# Side-chain substitutions in a minibinder against a MerR family regulator

An arginine sits among the leucine, tyrosine and methionine side chains of a helical surface on the target, a MerR family transcriptional regulator from Bacillales. Its long stem offers nonpolar contact and its tip a positive charge, and the starting 63-residue minibinder engages both. All structures and binding outcomes described here come from computation, and none has been measured.

Target sequence: MKTIKEVAKLFNVSTRTLRYYEEVGLLSPNRSHSNQRTFSKKEIAKLKLIFRGKKYGFSLDEIKEMVLLFDLDRTGVQQLERTVEYGEQKMKEIEEKIAELTVMKEELMELHGTFIEKLAKIKGRDVDE

Starting binder: MTREEQIRLEGKQLASGFELDLMIINADSEEGEDMFISFSKQVEAAKNVEQVKEVMKEARAAQ

In silico complex, binder last:
């Protein structure tokens, strides 16, 4: 369907990155009549899944395992249980990050207030003078 | 659109896109692949969360 150069442009990645995904078993492109790598609709979907999964903070290994689960029997309970576990762990990691950012915002707000007060005192002195 | 509405739309598009990518990967025919790709394009073009939800309701029913 698409060549490696077309896919690299579409996803804004290097062809070396695409070959790495093939090396680790995540992508399995075919060969055209001219012996060029061709990427099917399923290979394109795997690439989209990689980039979406990275936005959630999943590692490439976690994404690969989720793809393998859905490449096998989708009625497999053990496969779904593992997918649920990865999601639960990721949600916990996100909750911890939210807590960290909340504290950081609170500390910055206090610091900002200190500078606002200092600025007001300086401006009050200028008005008197 | 407010910034909160935009964030919610993008979050729904990310989650729905992820689900649709798995549906495409797991499809057992070219016709199934094309159908879920069409749903994925509709999610990407959606203007609000409600449109994304309607697309996903249809996609899940077709699975």

The arginine is target R52. From the binder's first helix, L14 and F18 lie against it and D21 forms a salt bridge with it, while L22, I24, I25 and N26 continue along the site. Acidic residues of the second helix meet target K41, K42, K48 and R52. Each trial alters the best design so far, called the current lead.

## Trial 1: L22M

The L22M variant is predicted to bring neither gain nor loss. In the first helix, leucine touches target L49 and F70, whereas methionine retains only L49. The similarly sized nonpolar chain appears to be an adequate replacement, but it is not adopted.

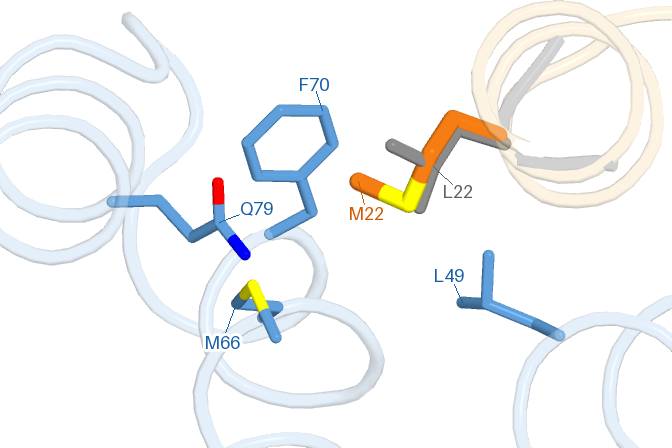
L22M beside target L49, M66, F70 and Q79, with the old side chain gray, the new one orange and target residues blue. Only one of the repeated predictions is pictured each time, with dashes for its possible hydrogen bonds; some don't hold up in repeat predictions, and the text doesn't count them.

## Trial 2: K47E

The K47E mutant is expected to bind more avidly than the current lead, and replaces it. Neither side chain at this loop position makes steady contact with the target, so the contacts offer no explanation. A more negative binder may suit a site rich in lysine and arginine.

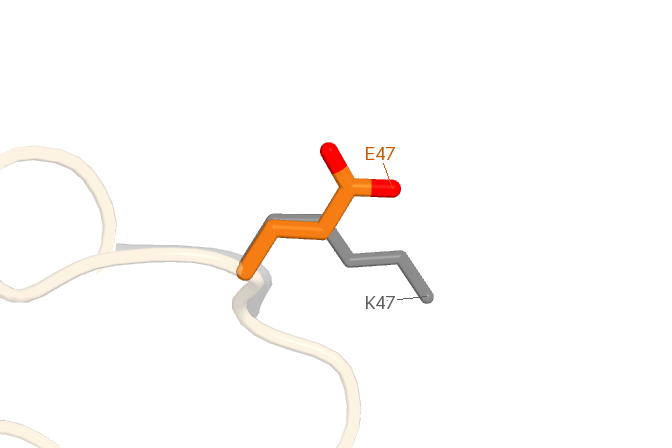
K47E, with no target residue near enough to draw.

## Trial 3: L22M

Predicted binding after L22M, now in the K47E background, is on par with that of the current lead. Here leucine touches only target L49, and methionine also reaches Q79. The added contact brings no evident advantage, and leucine stays.

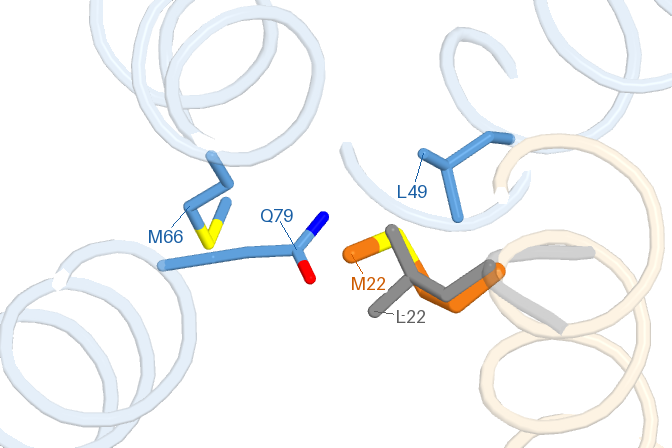
L22M with target L49, M66 and Q79.

## Trial 4: R3E

Computed affinity after R3E stands level with that of the current lead, which is retained. This position, early in the first helix, has no lasting target contact with either residue. Adding negative charge is therefore not sufficient in itself, and its location may matter.

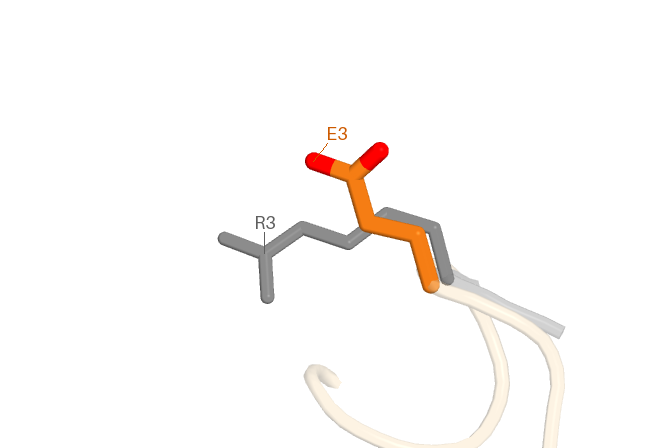
R3E, with no target residue within drawing range.

## Trial 5: K12A/L22M

When K12A/L22M is introduced, predicted binding improves, and both substitutions are carried forward. M22 again adds target Q79 to the L49 contact, while first-helix position 12 makes no steady contact before or after. Since L22M alone was neutral in this background, the gain seems to require K12A, alone or in combination. Alanine may stabilize the helix, and it also removes a positive charge.

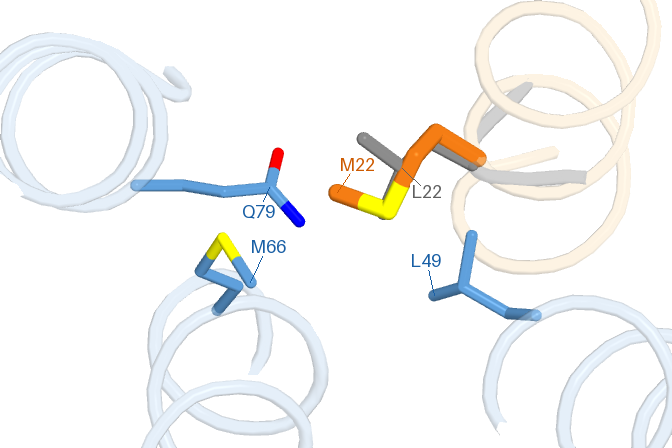
L22M, from the double substitution, with target L49, M66 and Q79.

## Trial 6: N26V

The N26V variant is predicted to bind far worse and is dropped. At the end of the first helix, N26 rests against target F70 and hydrogen-bonds to Q79. The variant cannot be placed on the target with confidence, so its contacts are unknown. Valine's side chain cannot form that hydrogen bond, and its branching may fit the helix end poorly.

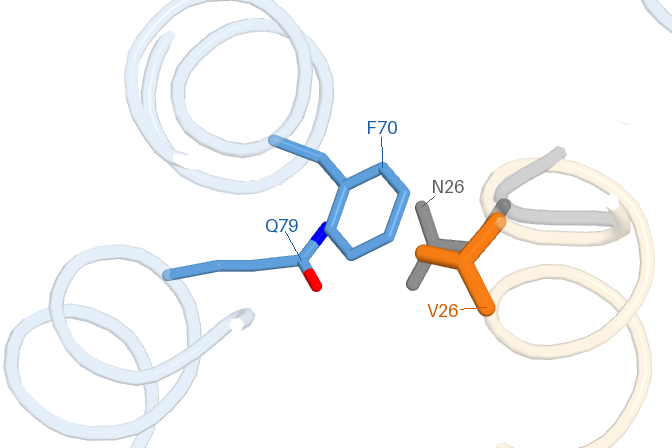
N26V overlaid on the earlier design's pose, with target F70 and Q79.

## Trial 7: G17Y/I25L

The G17Y/I25L mutant should, by prediction, bind far less avidly than the current lead, and is discarded. In the first helix, G17 only grazes target R52, while I25 nestles against A45, K46 and V67 and hydrogen-bonds to K42 through its backbone. No reliable arrangement emerges for the mutant. Tyrosine may crowd R52, or leucine may fit the isoleucine's niche badly; the trial cannot separate these possibilities.

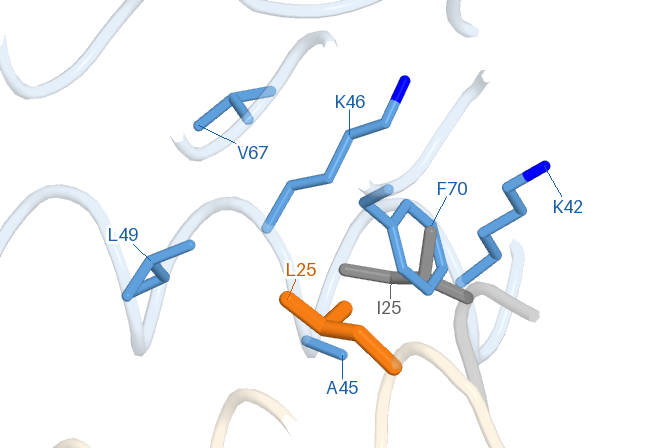
I25L with target K42, A45, K46, L49, V67 and F70.

## Trial 8: L14I/F18L

Modelled binding after L14I/F18L is far worse than that of the current lead, which stays. Binder L14 lies across target R52, K55 and Y56, and F18, a helical turn away, contacts L49, R52, G53, Y56 and M66. The variant's position on the target is uncertain. Both replacements are nonpolar, which suggests that shape or volume matters here, although neither can be blamed individually.

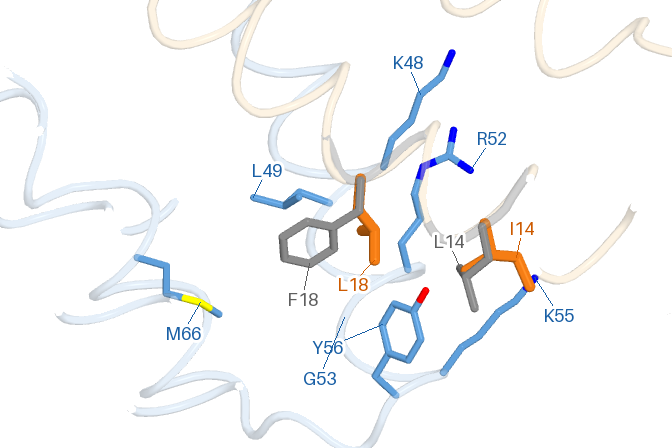
L14I/F18L superimposed on the earlier design's pose, with target K48, L49, R52, G53, K55, Y56 and M66.

## Trial 9: K41D

Predicted affinity after K41D in the binder's second helix stands above that of the current lead, and the substitution is kept. Neither residue steadily touches the target, and binder E44 even loses its salt bridge with target K48. Direct contacts thus do not explain the gain. Reduced repulsion from the target's basic surface is a plausible cause.

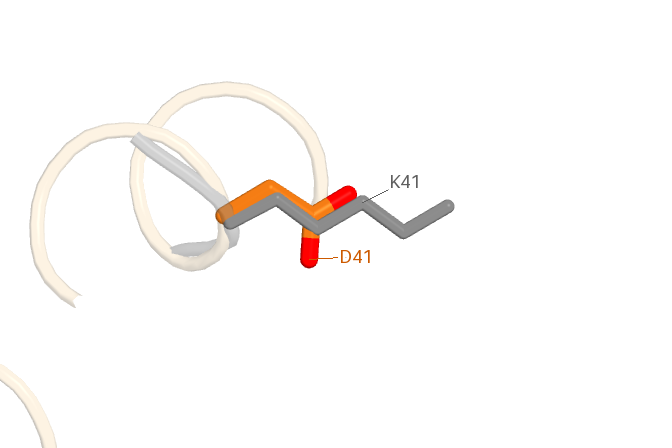
Binder K41D, with no target residue close enough to show.

## Trial 10: R3E/M22K

When R3E/M22K is introduced, predicted binding declines sharply, and the pair is rejected. Binder R3 has no steady partner, M22 contacts target L49 and Q79, and the variant yields no dependable model of the complex. R3E was neutral in an earlier background, so suspicion falls on M22K, which would bring a charge against nonpolar L49.

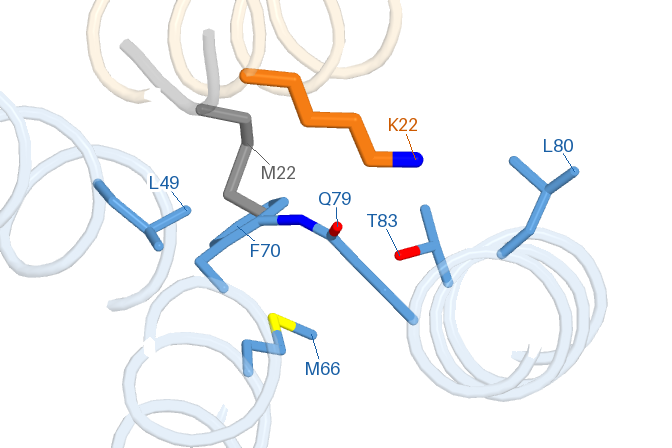
M22K with target L49, M66, F70, Q79, L80 and T83.

## Trial 11: E33D

The E33D variant is predicted to bind worse and is not kept. From the second helix, E33 lies along target K42 and forms a salt bridge with it. Aspartate holds neither interaction, and the bridge between binder E30 and target K41 also disappears. The charge is unchanged, so the loss probably reflects a side chain one methylene shorter.

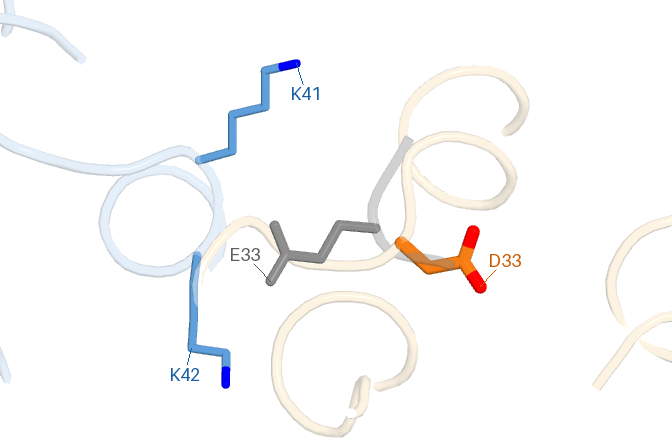
E33D with target K41 and K42.

## Trial 12: M22I/E33D

The M22I/E33D mutant is expected to bind far less avidly than the current lead, and is set aside. Isoleucine keeps target L49 but loses Q79. This time D33 does form a salt bridge with target K42, though without glutamate's close packing. The decline exceeds that of E33D alone, suggesting an added cost from isoleucine, perhaps because it branches close to the helix backbone.

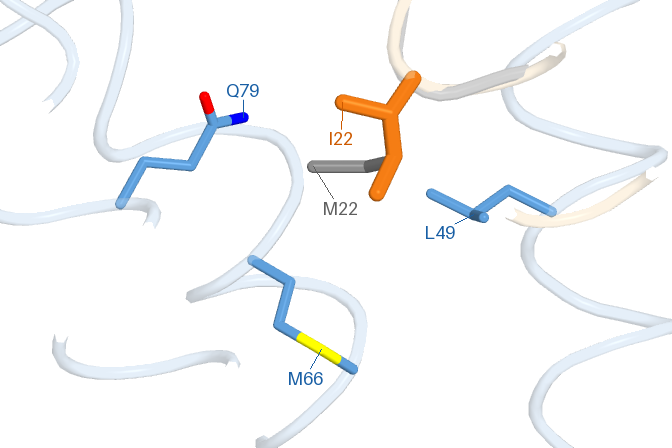
M22I with target L49, M66 and Q79.

## Trial 13: I24T

Computed binding after I24T is worse than that of the current lead, so isoleucine remains. Both residues touch target A45 from the first helix, and the contact pattern does not account for the difference. Threonine is smaller and carries a hydroxyl, which may make it a poorer cover for the alanine's methyl group.

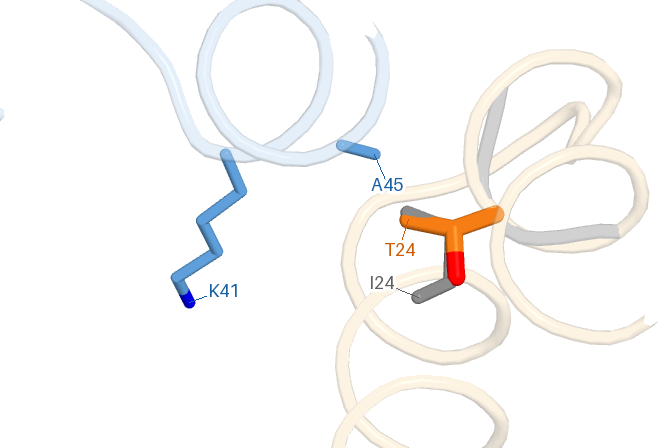
I24T with target K41 and A45.

## Trial 14: L14E

Expected affinity after L14E stands far below that of the current lead, and leucine is retained. Glutamate preserves the contacts with target R52, K55 and Y56 and adds salt bridges to R52 and K55. However, binder F18 loses touch with target G53, and D21 loses its hydrogen bond to the L49 backbone. The new charge pairs apparently cannot repay the loss of nonpolar cover and the disturbance further along the helix.

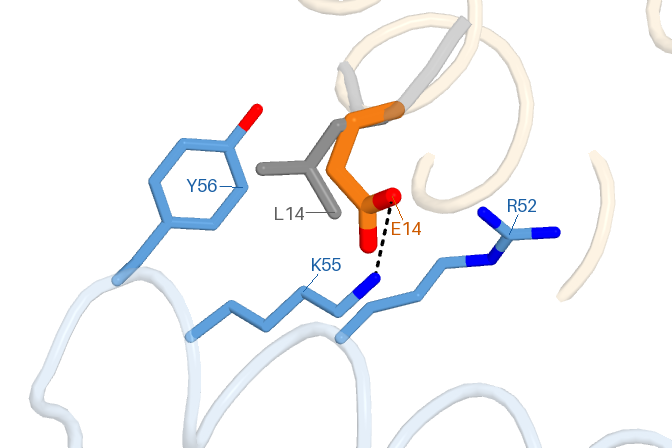
L14E with target R52, K55 and Y56.

## Trial 15: G17E

When G17E is introduced, modelled binding falls steeply, and the current lead stands. Where glycine scarcely meets target R52, glutamate presses against it and forms a salt bridge, while binder E44 loses its own bridge to that arginine. The new acid may simply displace an existing partner. Crowding is also possible, and would be consistent with the G17Y/I25L result.

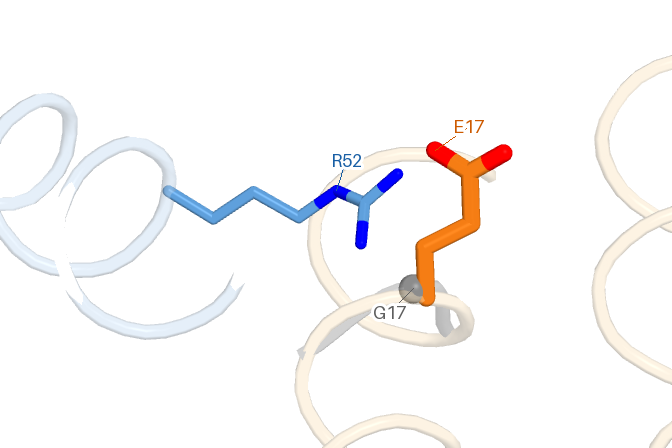
G17E with target R52.

## Trial 16: F18H/M22Y

The F18H/M22Y variant is predicted to bind far worse and is dropped. Histidine retains target L49 and R52 but loses G53, Y56 and M66, while tyrosine retains Q79 but loses L49. Binder D21 gains contact with target A45, yet the hydrogen bonds from A15 to target Y56 and from D21 to L49 vanish, as does the contact of I25 with V67. The first helix appears less well seated, and either substitution could be responsible.

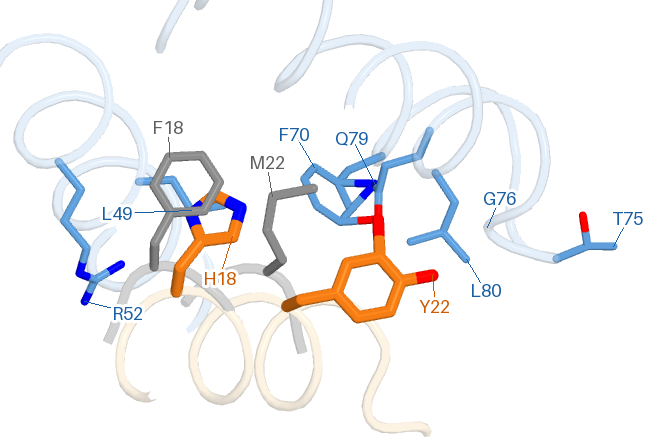
F18H/M22Y with target L49, R52, F70, T75, G76, Q79 and L80.

## Trial 17: F18E

The F18E mutant is predicted to bind far less avidly than the current lead, and is rejected. Phenylalanine's contacts span target L49, R52, G53, Y56 and M66, whereas the mutant has no trustworthy placement. This substitution isolates position 18 and suggests that a carboxylate cannot replace the ring in this largely nonpolar pocket, even with R52 nearby.

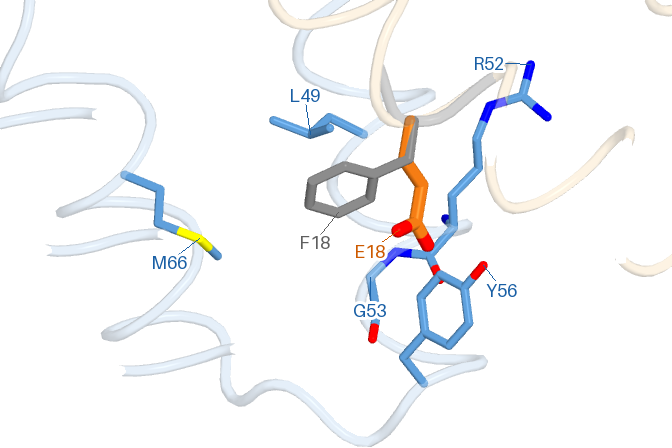
F18E laid over the earlier design's pose, with target L49, R52, G53, Y56 and M66.

## The resulting design

The best design is the lead from trial 9, carrying K12A/L22M/K41D/K47E. It is predicted to bind far better than the starting binder, and its interface is modelled with confidence.

Final binder: MTREEQIRLEGAQLASGFELDMMIINADSEEGEDMFISFSDQVEAAENVEQVKEVMKEARAAQ

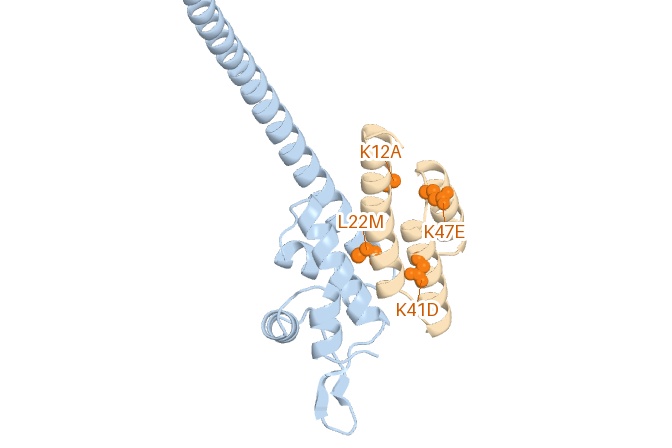
The final complex, with the target pale blue, the binder pale orange and side chains that differ from the start as orange spheres.

## What the target asks of a binder

The predictions favor a first helix with a closely fitted, mostly nonpolar face. They support phenylalanine at binder position 18, between target L49, Y56 and M66, leucine at 14 across R52 and K55, and isoleucine at 24 over A45. Position 22 accepts leucine or methionine against target L49. Glycine at 17 and isoleucine at 25 are best retained, although I25 was only changed in a pair. Asparagine is favored at 26, where it can hydrogen-bond to target Q79.

Around this face, acidic residues meet the target's basic ones: binder D21 and E44 pair with target R52, D28 with R74, E30 and D34 with K41, and E33 with K42. Of these, only position 33 was varied, and it favors the longer glutamate. Every predicted gain involves replacing a binder lysine that makes no steady target contact, at 12, 41 or 47, although removing the arginine at 3 brings no benefit.

The predictions argue against acids at binder positions 14, 17 and 18, even where new salt bridges form, and less directly against lysine or isoleucine at 22. Overall, they favor preserving the nonpolar fit and reducing positive charge outside it.